Student: The target is the copper chaperone PCu(A)C, from Bacteria candidate phyla.

Target sequence: MTPGRRRRTVGRGTVGLALVLLLGGCVYYPTVGDLGGVRLLPERGRVVRNGDGALFFVDITSTGKSKDVLVRAETPIAKRAQILSPSGEPLARLQIPGTSFVRLHPGGERVVLLDLTRELKAGEVVIVTLFFEKSGAIGVVSAVE

Starting minibinder: SRSEKLEKILENLENIPEQIKGFSEKQKKNIAKQYVKLLIEDYPELIKDFKKFVKENPFPDKDFEKLYKEMVKEMDKQQ

This is the structural model for those sequences.
Amino acid sequence: MTPGRRRRTVGRGTVGLALVLLLGGCVYYPTVGDLGGVRLLPERGRVVRNGDGALFFVDITSTGKSKDVLVRAETPIAKRAQILSPSGEPLARLQIPGTSFVRLHPGGERVVLLDLTRELKAGEVVIVTLFFEKSGAIGVVSAVE
Amino acid sequence: SRSEKLEKILENLENIPEQIKGFSEKQKKNIAKQYVKLLIEDYPELIKDFKKFVKENPFPDKDFEKLYKEMVKEMDKQQ
């Protein structure tokens, strides 16, 4: 009889996986350096379990004068993600006006996460990556509720 | 207790490097900034404890060490 329990101890800080923080080339190289007035700051990401899937919410502050457009989301915890209108219809594009505050929340626009790749535990933190037409990819630190 | 909360924060950070594999350095710095804002907003009393932990503990993995040190650097900028 083989004990099937695997214990991961968060000892003095660390996982045995050697994660390369520098890559020889940039896989997700956004064009966020000089974007001609697009500056996005996503904050307070959260993932709420919902049936067999989950919903993702976030606050997006735009301090630049130019608009951007959210077109896609991805996360390691789900095989698919879909941007939804307030009524729950799929959205291909979500406008982020210049000089604005856009909130994705339960009664409004949001992202549904489908085909979760593992069980989500309340209190854990995951990354949801948002893809914008101008800003490119922006990872969002998101708490699971 | 404060010790238990700090351990939970460190446990949550354990899985972040894998999730950001392939991110550019600028993207990884942004992740560190977001984490710092979360800690300052939700656990302001633990900021000093977190910095002390990072400074006093050897990390067997240099990539995790870089993430934690970037977070401390960001915390110092906000003080």

All structures and outcomes here are computed predictions about the binding interface, not measurements.

True or false: swapping Q to I at position 34 and P to E at position 58 would make the binder outperform the starting design.

Tutor: False, it is predicted to underperform badly. In the starting design, our first parent, Q34 on helix 2 hydrogen-bonds to the backbone of target G139 and V141 and rests against V140 and V141. Binder P58, in a loop, has no lasting contact. The variant cannot be placed reliably on the target. Isoleucine lacks glutamine's hydrogen-bonding amide, which may matter, but the two swaps are not separated here.

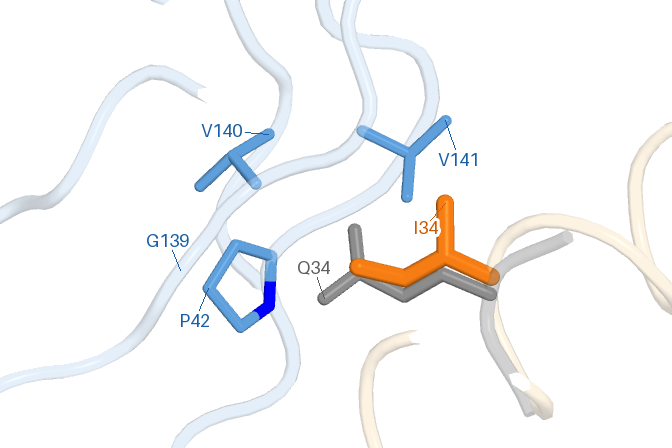
Q to I at position 34, laid onto the parent's pose, with the old side chain gray, the new one orange, and target P42, G139, V140 and V141 blue. Each close-up shows one of several predicted models, with close polar atoms joined by dashes; the text goes by what most predictions agree on, which may be fewer bonds.

Student: Does P to Y at position 17 retain, exceed or fall short of the parent's binding?

Tutor: It far exceeds it in the predictions, and this variant becomes the parent. P17 on helix 1 touches target L19, whereas the tyrosine has no steady partner. The binder shifts, so that its I16 gains contact with target V125 and its Y35 loses that contact. Proline strains helices, so the benefit may come from a better-formed helix 1.

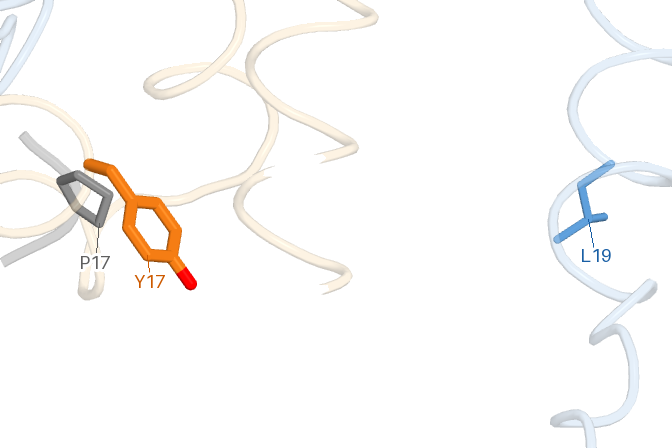
P to Y at position 17, with target L19.

Student: What would you expect I to F at position 16 to do to binding, if anything?

Tutor: I would expect it to weaken binding greatly. I16 on helix 1 nestles against target V125 and I127, and with phenylalanine no dependable binding arrangement emerges. Both side chains are hydrophobic, so the likely difficulty is the ring's size and shape.

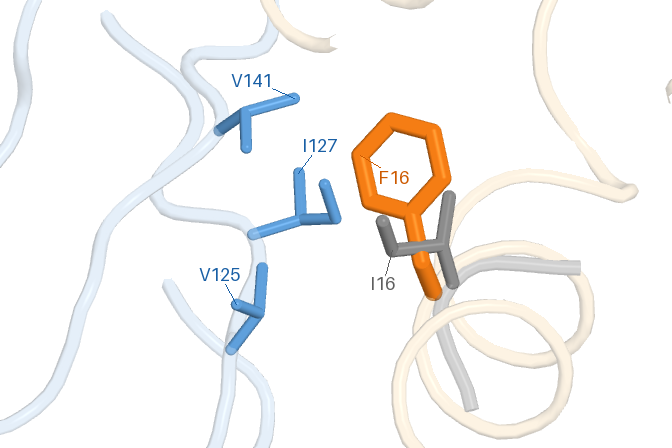
I to F at position 16, laid onto the parent's pose, with target V125, I127 and V141.

Student: For N to T at position 12, which way does binding move, if at all?

Tutor: Downward: predicted binding deteriorates sharply. N12 on helix 1 hydrogen-bonds to the backbone of target G123 and V125 and lies against E124 and V125. The variant's placement is uncertain. Threonine is polar too, but its single hydroxyl probably cannot replace an amide that bridges two backbone sites.

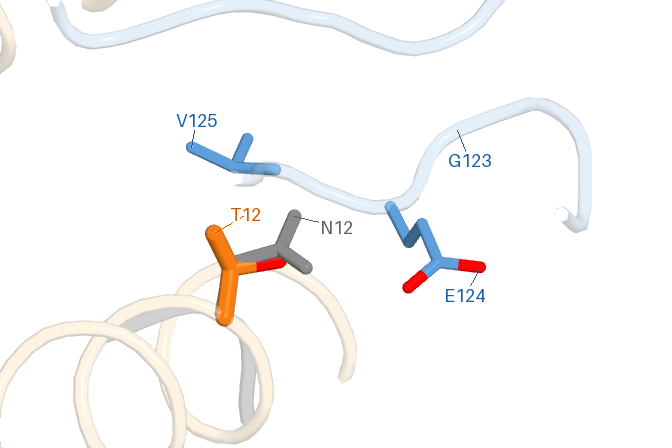
N to T at position 12, laid onto the parent's pose, with target G123, E124 and V125.

Student: Would N to W at position 15 hurt how this binder sticks?

Tutor: Yes, it's predicted to hurt a lot. N15 on helix 1 only grazes target V125, yet with tryptophan the binder finds no convincing fit. There is little contact to lose, so perhaps the bulky indole crowds the rim of the interface.

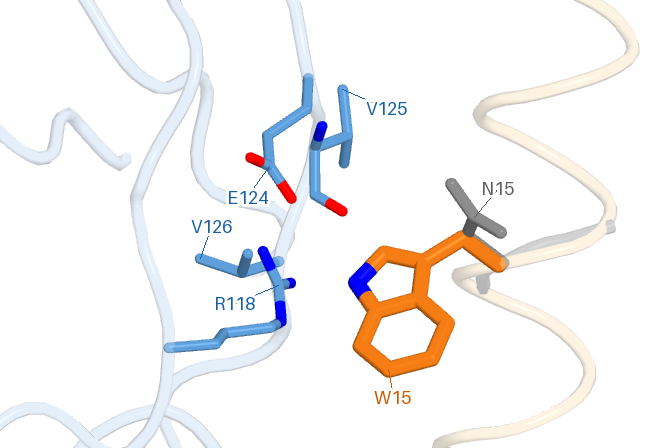
N to W at position 15, laid onto the parent's pose, with target R118, E124, V125 and V126.

Student: Is the interaction likely to be reinforced by I to R at position 31?

Tutor: No, it is predicted to be severely undermined. I31 on helix 2 sits against target I127, G139 and V141, and the variant has no trustworthy bound position. Arginine would bring a charge into that nonpolar patch, probably with nothing to compensate for burying it.

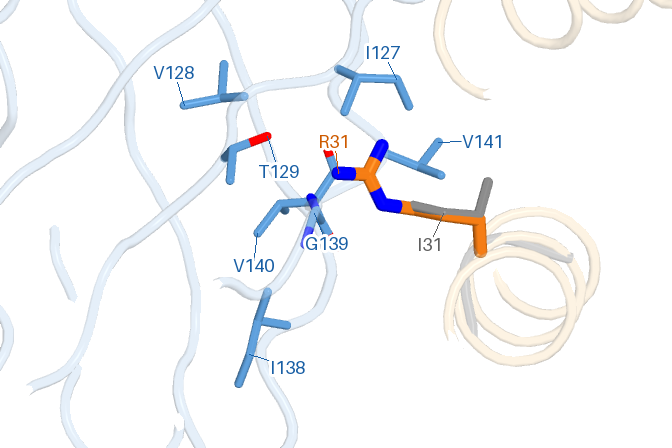
I to R at position 31, laid onto the parent's pose, with target residues including I127, T129, G139 and V141.

Student: True or false: I to L at position 31 would outperform the parent.

Tutor: False, its computed binding is far worse. Leucine is as large and as greasy as isoleucine, yet the fit against target I127, G139 and V141 gives way to an uncertain placement. The patch seems to depend on where the side chain branches.

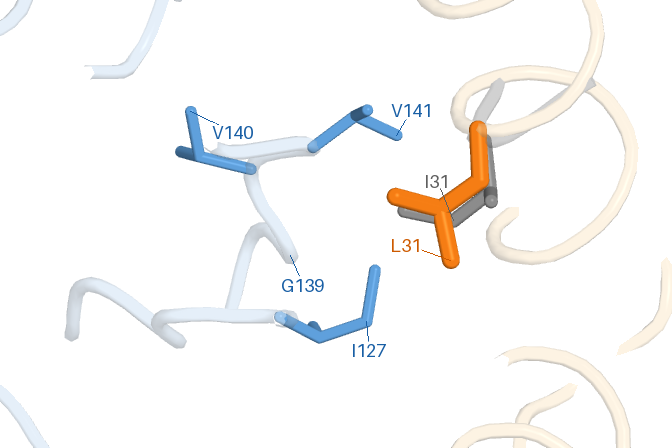
I to L at position 31, laid onto the parent's pose, with target I127, G139, V140 and V141.

Student: Does Q to R at position 34 match the parent's binding, exceed it or fall short?

Tutor: It is predicted to fall far short. Q34 bonds to the backbone of target G139 and V141, while arginine yields no reliable complex. Glutamine's amide both donates and accepts hydrogen bonds, which suits an exposed strand backbone. Arginine's longer side chain only donates, a plausible reason for the loss.

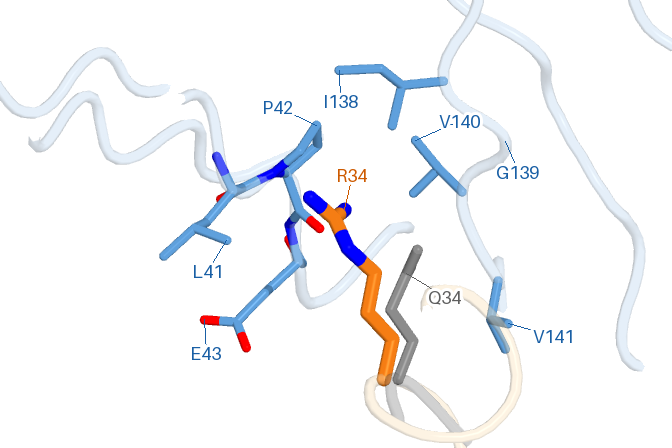
Q to R at position 34, laid onto the parent's pose, with target residues including E43, G139, V140 and V141.

Student: What would you expect from I to L at position 9 together with I to F at position 16?

Tutor: Much weaker predicted binding. Position 9 on helix 1 makes no steady target contact with either side chain. The binder sits differently, with its F16 against target V141, where I16 meets V125 and I127. The phenylalanine is the likelier cause, since it also does harm alone.

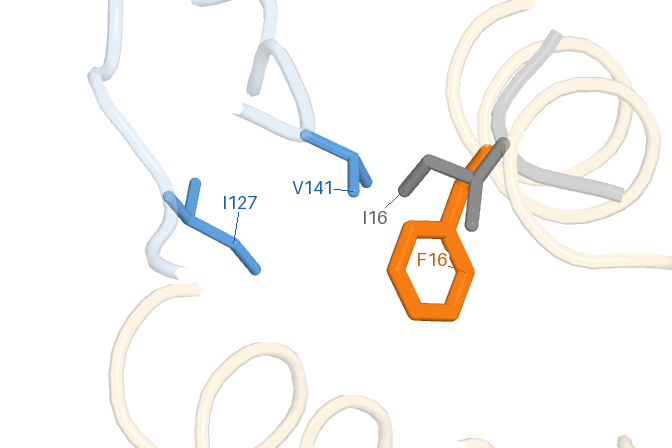
I to F at position 16, with the parent laid onto the new pose and target I127 and V141.

Student: For I to L at position 9 with I to T at position 20, what is the direction of any change?

Tutor: Upward: modelled binding improves, and both swaps pass into the parent. Position 9 still has no steady contact. The binder shifts, and T20 on helix 1 leans on target I127 just as I20 does. A smaller side chain may let the helix settle better, but the contacts don't explain the gain, and this variant cannot assign it to either swap.

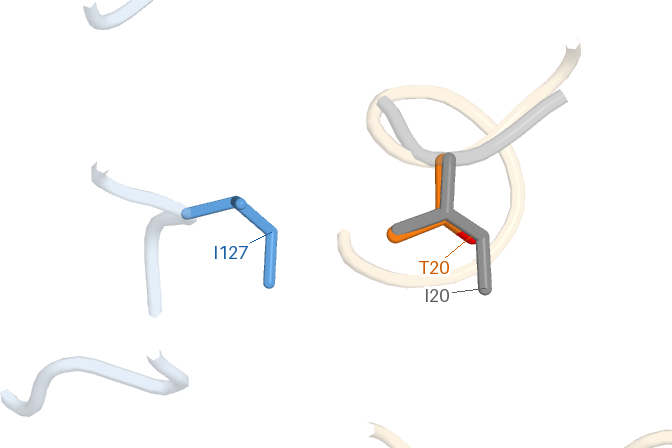
I to T at position 20, with the previous parent laid onto the new pose and target I127.

Student: Would G to Q at position 22 plus I to F at position 31 hurt binding?

Tutor: Yes, the predicted damage is large. Binder G22, in a loop, has no regular partner, while I31 in this parent presses on target G139 and V141. The variant cannot be positioned with confidence. A ring at 31 may fit poorly, consistent with the other swaps there, though losing a flexible loop glycine could also contribute.

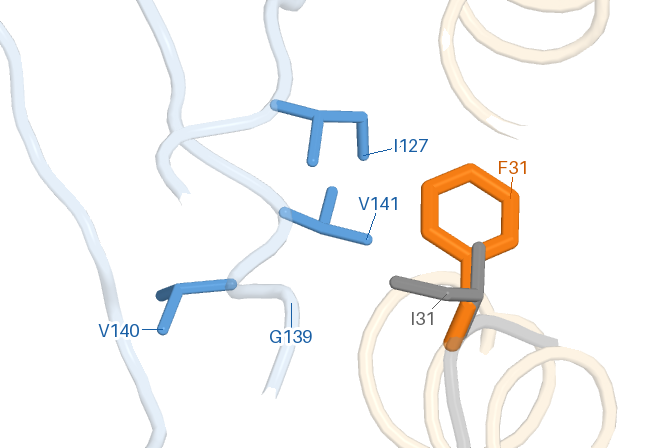
I to F at position 31, laid onto the parent's pose, with target I127, G139, V140 and V141.

Student: Is E to K at position 41 likely to reinforce the interaction?

Tutor: Yes, it is predicted to be reinforced, and this variant is the new parent. Binder E41 on helix 2 forms a salt bridge with target R44, whereas lysine has no steady contact. The binder shifts, and its K37 stops packing against target E43 while keeping their salt bridge. These losses don't explain the improvement.

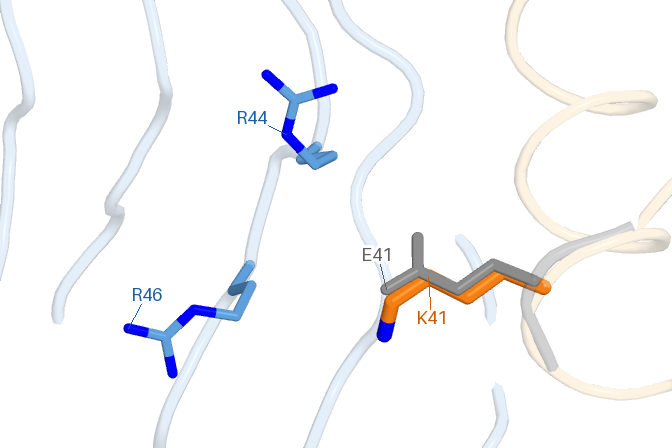
E to K at position 41, with target R44 and R46.

Student: True or false: N to T at position 12 with K to R at position 37 would outperform this parent.

Tutor: False, it is expected to do far worse. On helix 2, R37 preserves the salt bridge to target E43. Binder T12 still touches target V125, but lacks asparagine's bonds to the G123 and V125 backbone and its contact with E124. As the binder shifts, its I16 leaves target V125 and its T20 leaves target I127. The threonine at 12 is the main suspect, given its effect alone in an earlier parent.

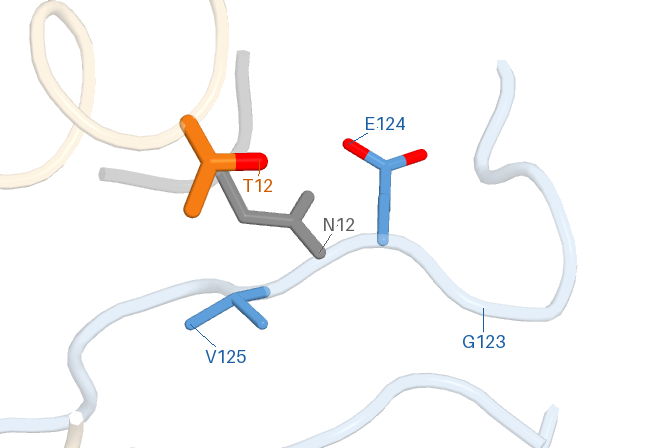
N to T at position 12, with target G123, E124 and V125.

Student: Does Q to F at position 19 retain, exceed or fall short of the parent's binding?

Tutor: It falls far short in the predictions. Q19 on helix 1 contacts target P76 and I127 and hydrogen-bonds to the I127 backbone. Phenylalanine touches both and adds target V126, but cannot make that bond. The pose also moves, parting binder T20 from target I127. Extra nonpolar contact apparently does not repay those losses.

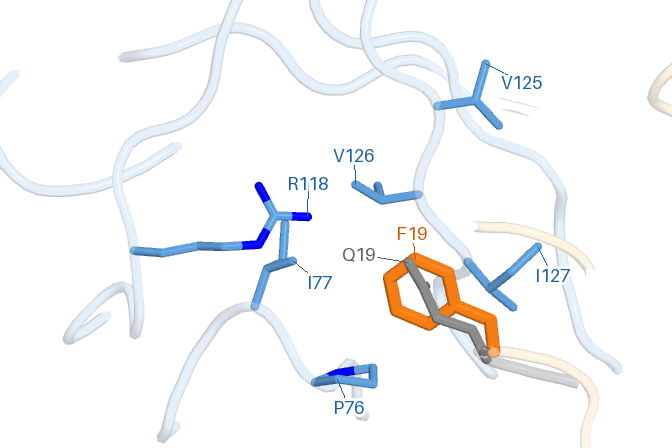
Q to F at position 19, with the parent laid onto the new pose and target residues including P76, V126 and I127.

Student: What should N to L at position 12 do to binding strength?

Tutor: It is expected to weaken it. The binder adopts a different pose, in which L12 has no steady contact and the bonds to target G123 and V125 are gone. Leucine is close to asparagine in size, and threonine shares its polarity, so together they suggest that the amide itself matters.

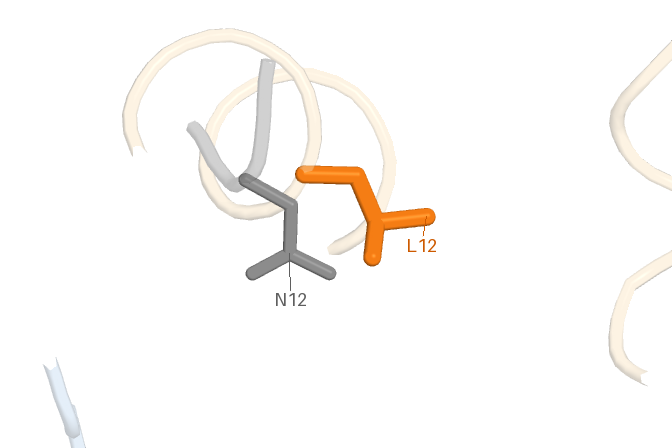
N to L at position 12, with the parent laid onto the new pose and no target residue near enough to draw.

Student: Which direction, if any, does binding take with T to I at position 20?

Tutor: Steeply downward, as computed. Both side chains touch target I127, but with isoleucine, binder N12 loses its hydrogen bond to the backbone of target V125. This reversal leaves L9 in place, so it shows that threonine matters in the current parent. The larger side chain may hold helix 1 slightly out of position.

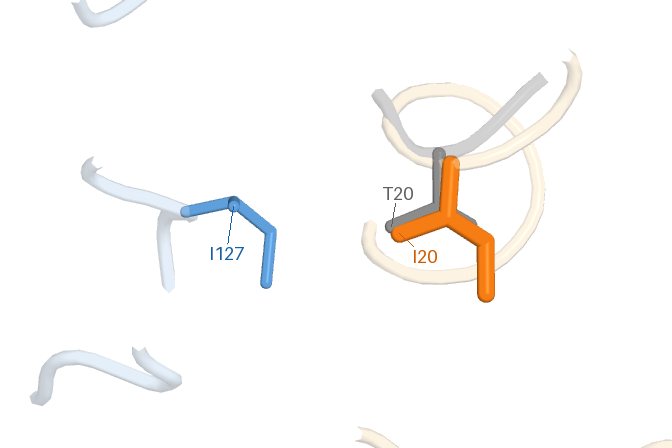
T to I at position 20, with target I127.

Student: Would L to P at position 38 hurt the binder's grip?

Tutor: Yes, it's predicted to hurt badly. L38 on helix 2 just brushes target V125, V141 and A143, and proline keeps none of these. In the shifted pose, binder Q19 gains target V126 and binder N30 bonds to the backbone of target G139, but binder I16 loses target I127. Proline probably distorts the helix that carries I31 and Q34.

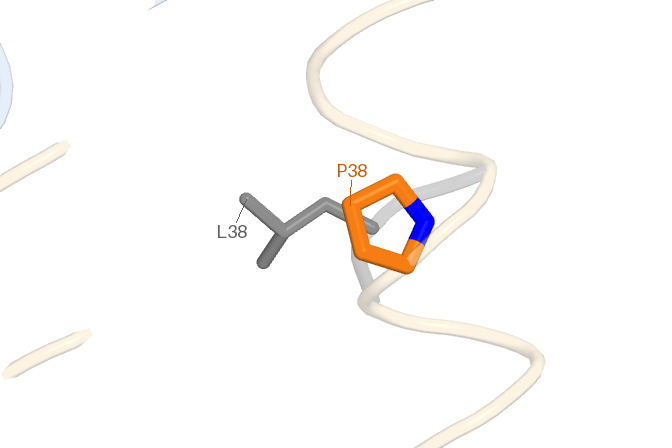
L to P at position 38, with the parent laid onto the new pose and no target residue near enough to draw.

Student: Is the interaction likely to be reinforced by Q to L at position 34 with L to F at position 38?

Tutor: No, the modelled interaction is greatly undermined, with no clear bound arrangement. Leucine at 34 cannot make glutamine's bonds to target G139 and V141, and a ring at 38 may crowd a spot where leucine only skims the target. Either swap could be responsible.

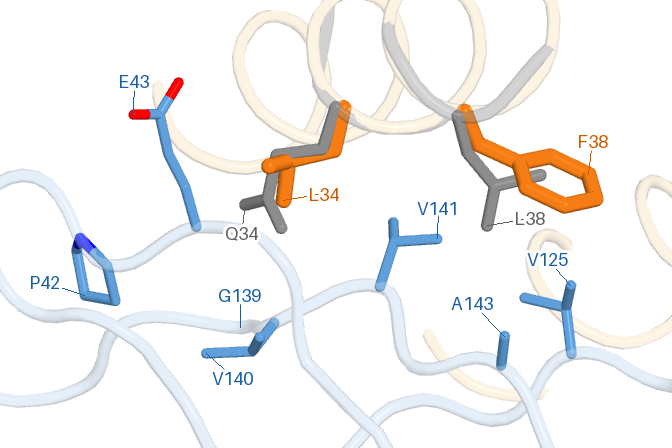
Q to L at position 34 and L to F at position 38, laid onto the parent's pose, with target residues including V125, G139, V141 and A143.

Student: True or false: I to E at position 31 with L to Q at position 38 would outperform the parent.

Tutor: False, it is predicted to bind far less well, and its position on the target is unresolved. Glutamate puts a charge where binder I31 meets target I127, G139 and V141, while glutamine makes the light contact at 38 polar. Both plausibly suit this nonpolar surface poorly, though their effects are not separated.

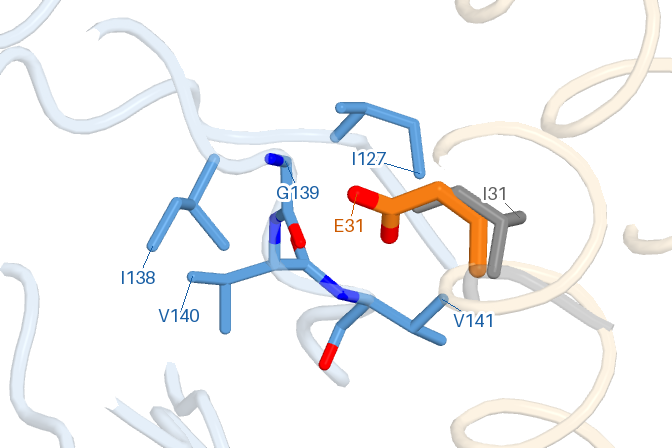
I to E at position 31, laid onto the parent's pose, with target residues including I127, G139 and V141.

Student: Which design comes out best overall?

Tutor: The one carrying I to L at position 9, P to Y at position 17, I to T at position 20 and E to K at position 41. Its predicted binding is far better than the starting design's, and its interface is modelled with confidence.

Final sequence: SRSEKLEKLLENLENIYEQTKGFSEKQKKNIAKQYVKLLIKDYPELIKDFKKFVKENPFPDKDFEKLYKEMVKEMDKQQ

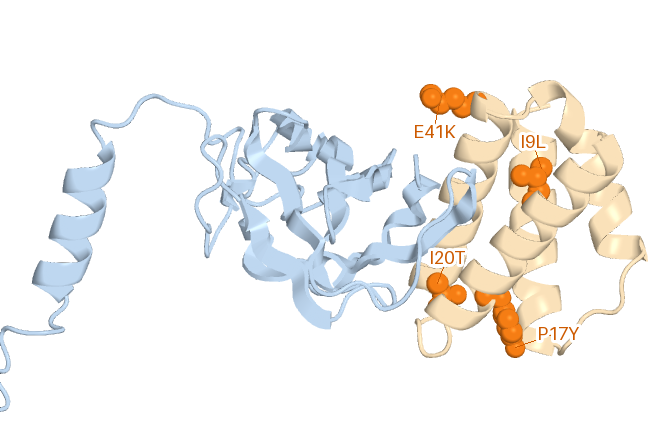
The whole final complex, with the target pale blue, the binder pale orange and the side chains that differ from the start as orange spheres.

Student: What does this target want from a binder?

Tutor: The predictions favor amide side chains that hydrogen-bond to the backbone of its strands. Binder N12 reaches target G123 and V125, binder Q19 reaches I127, and binder Q34 reaches G139 and V141. Binder Q27 bonds to target A137 too, though no variant tests it.

They also favor closely fitting hydrophobic residues: isoleucine at 16 against target V125 and I127, and isoleucine at 31 against target I127, G139 and V141. Binder F23 and Y35 add packing, and K37 pairs with target E43, but none is tested alone. At 20, threonine is preferred to isoleucine. Tyrosine over proline at 17 and lysine over glutamate at 41 are both favored without any steady contact of their own.

The predictions argue against replacing the amides at 12, 19 and 34, adding large rings at 15 or 16, putting proline in the interface helices, and changing I31, even to leucine.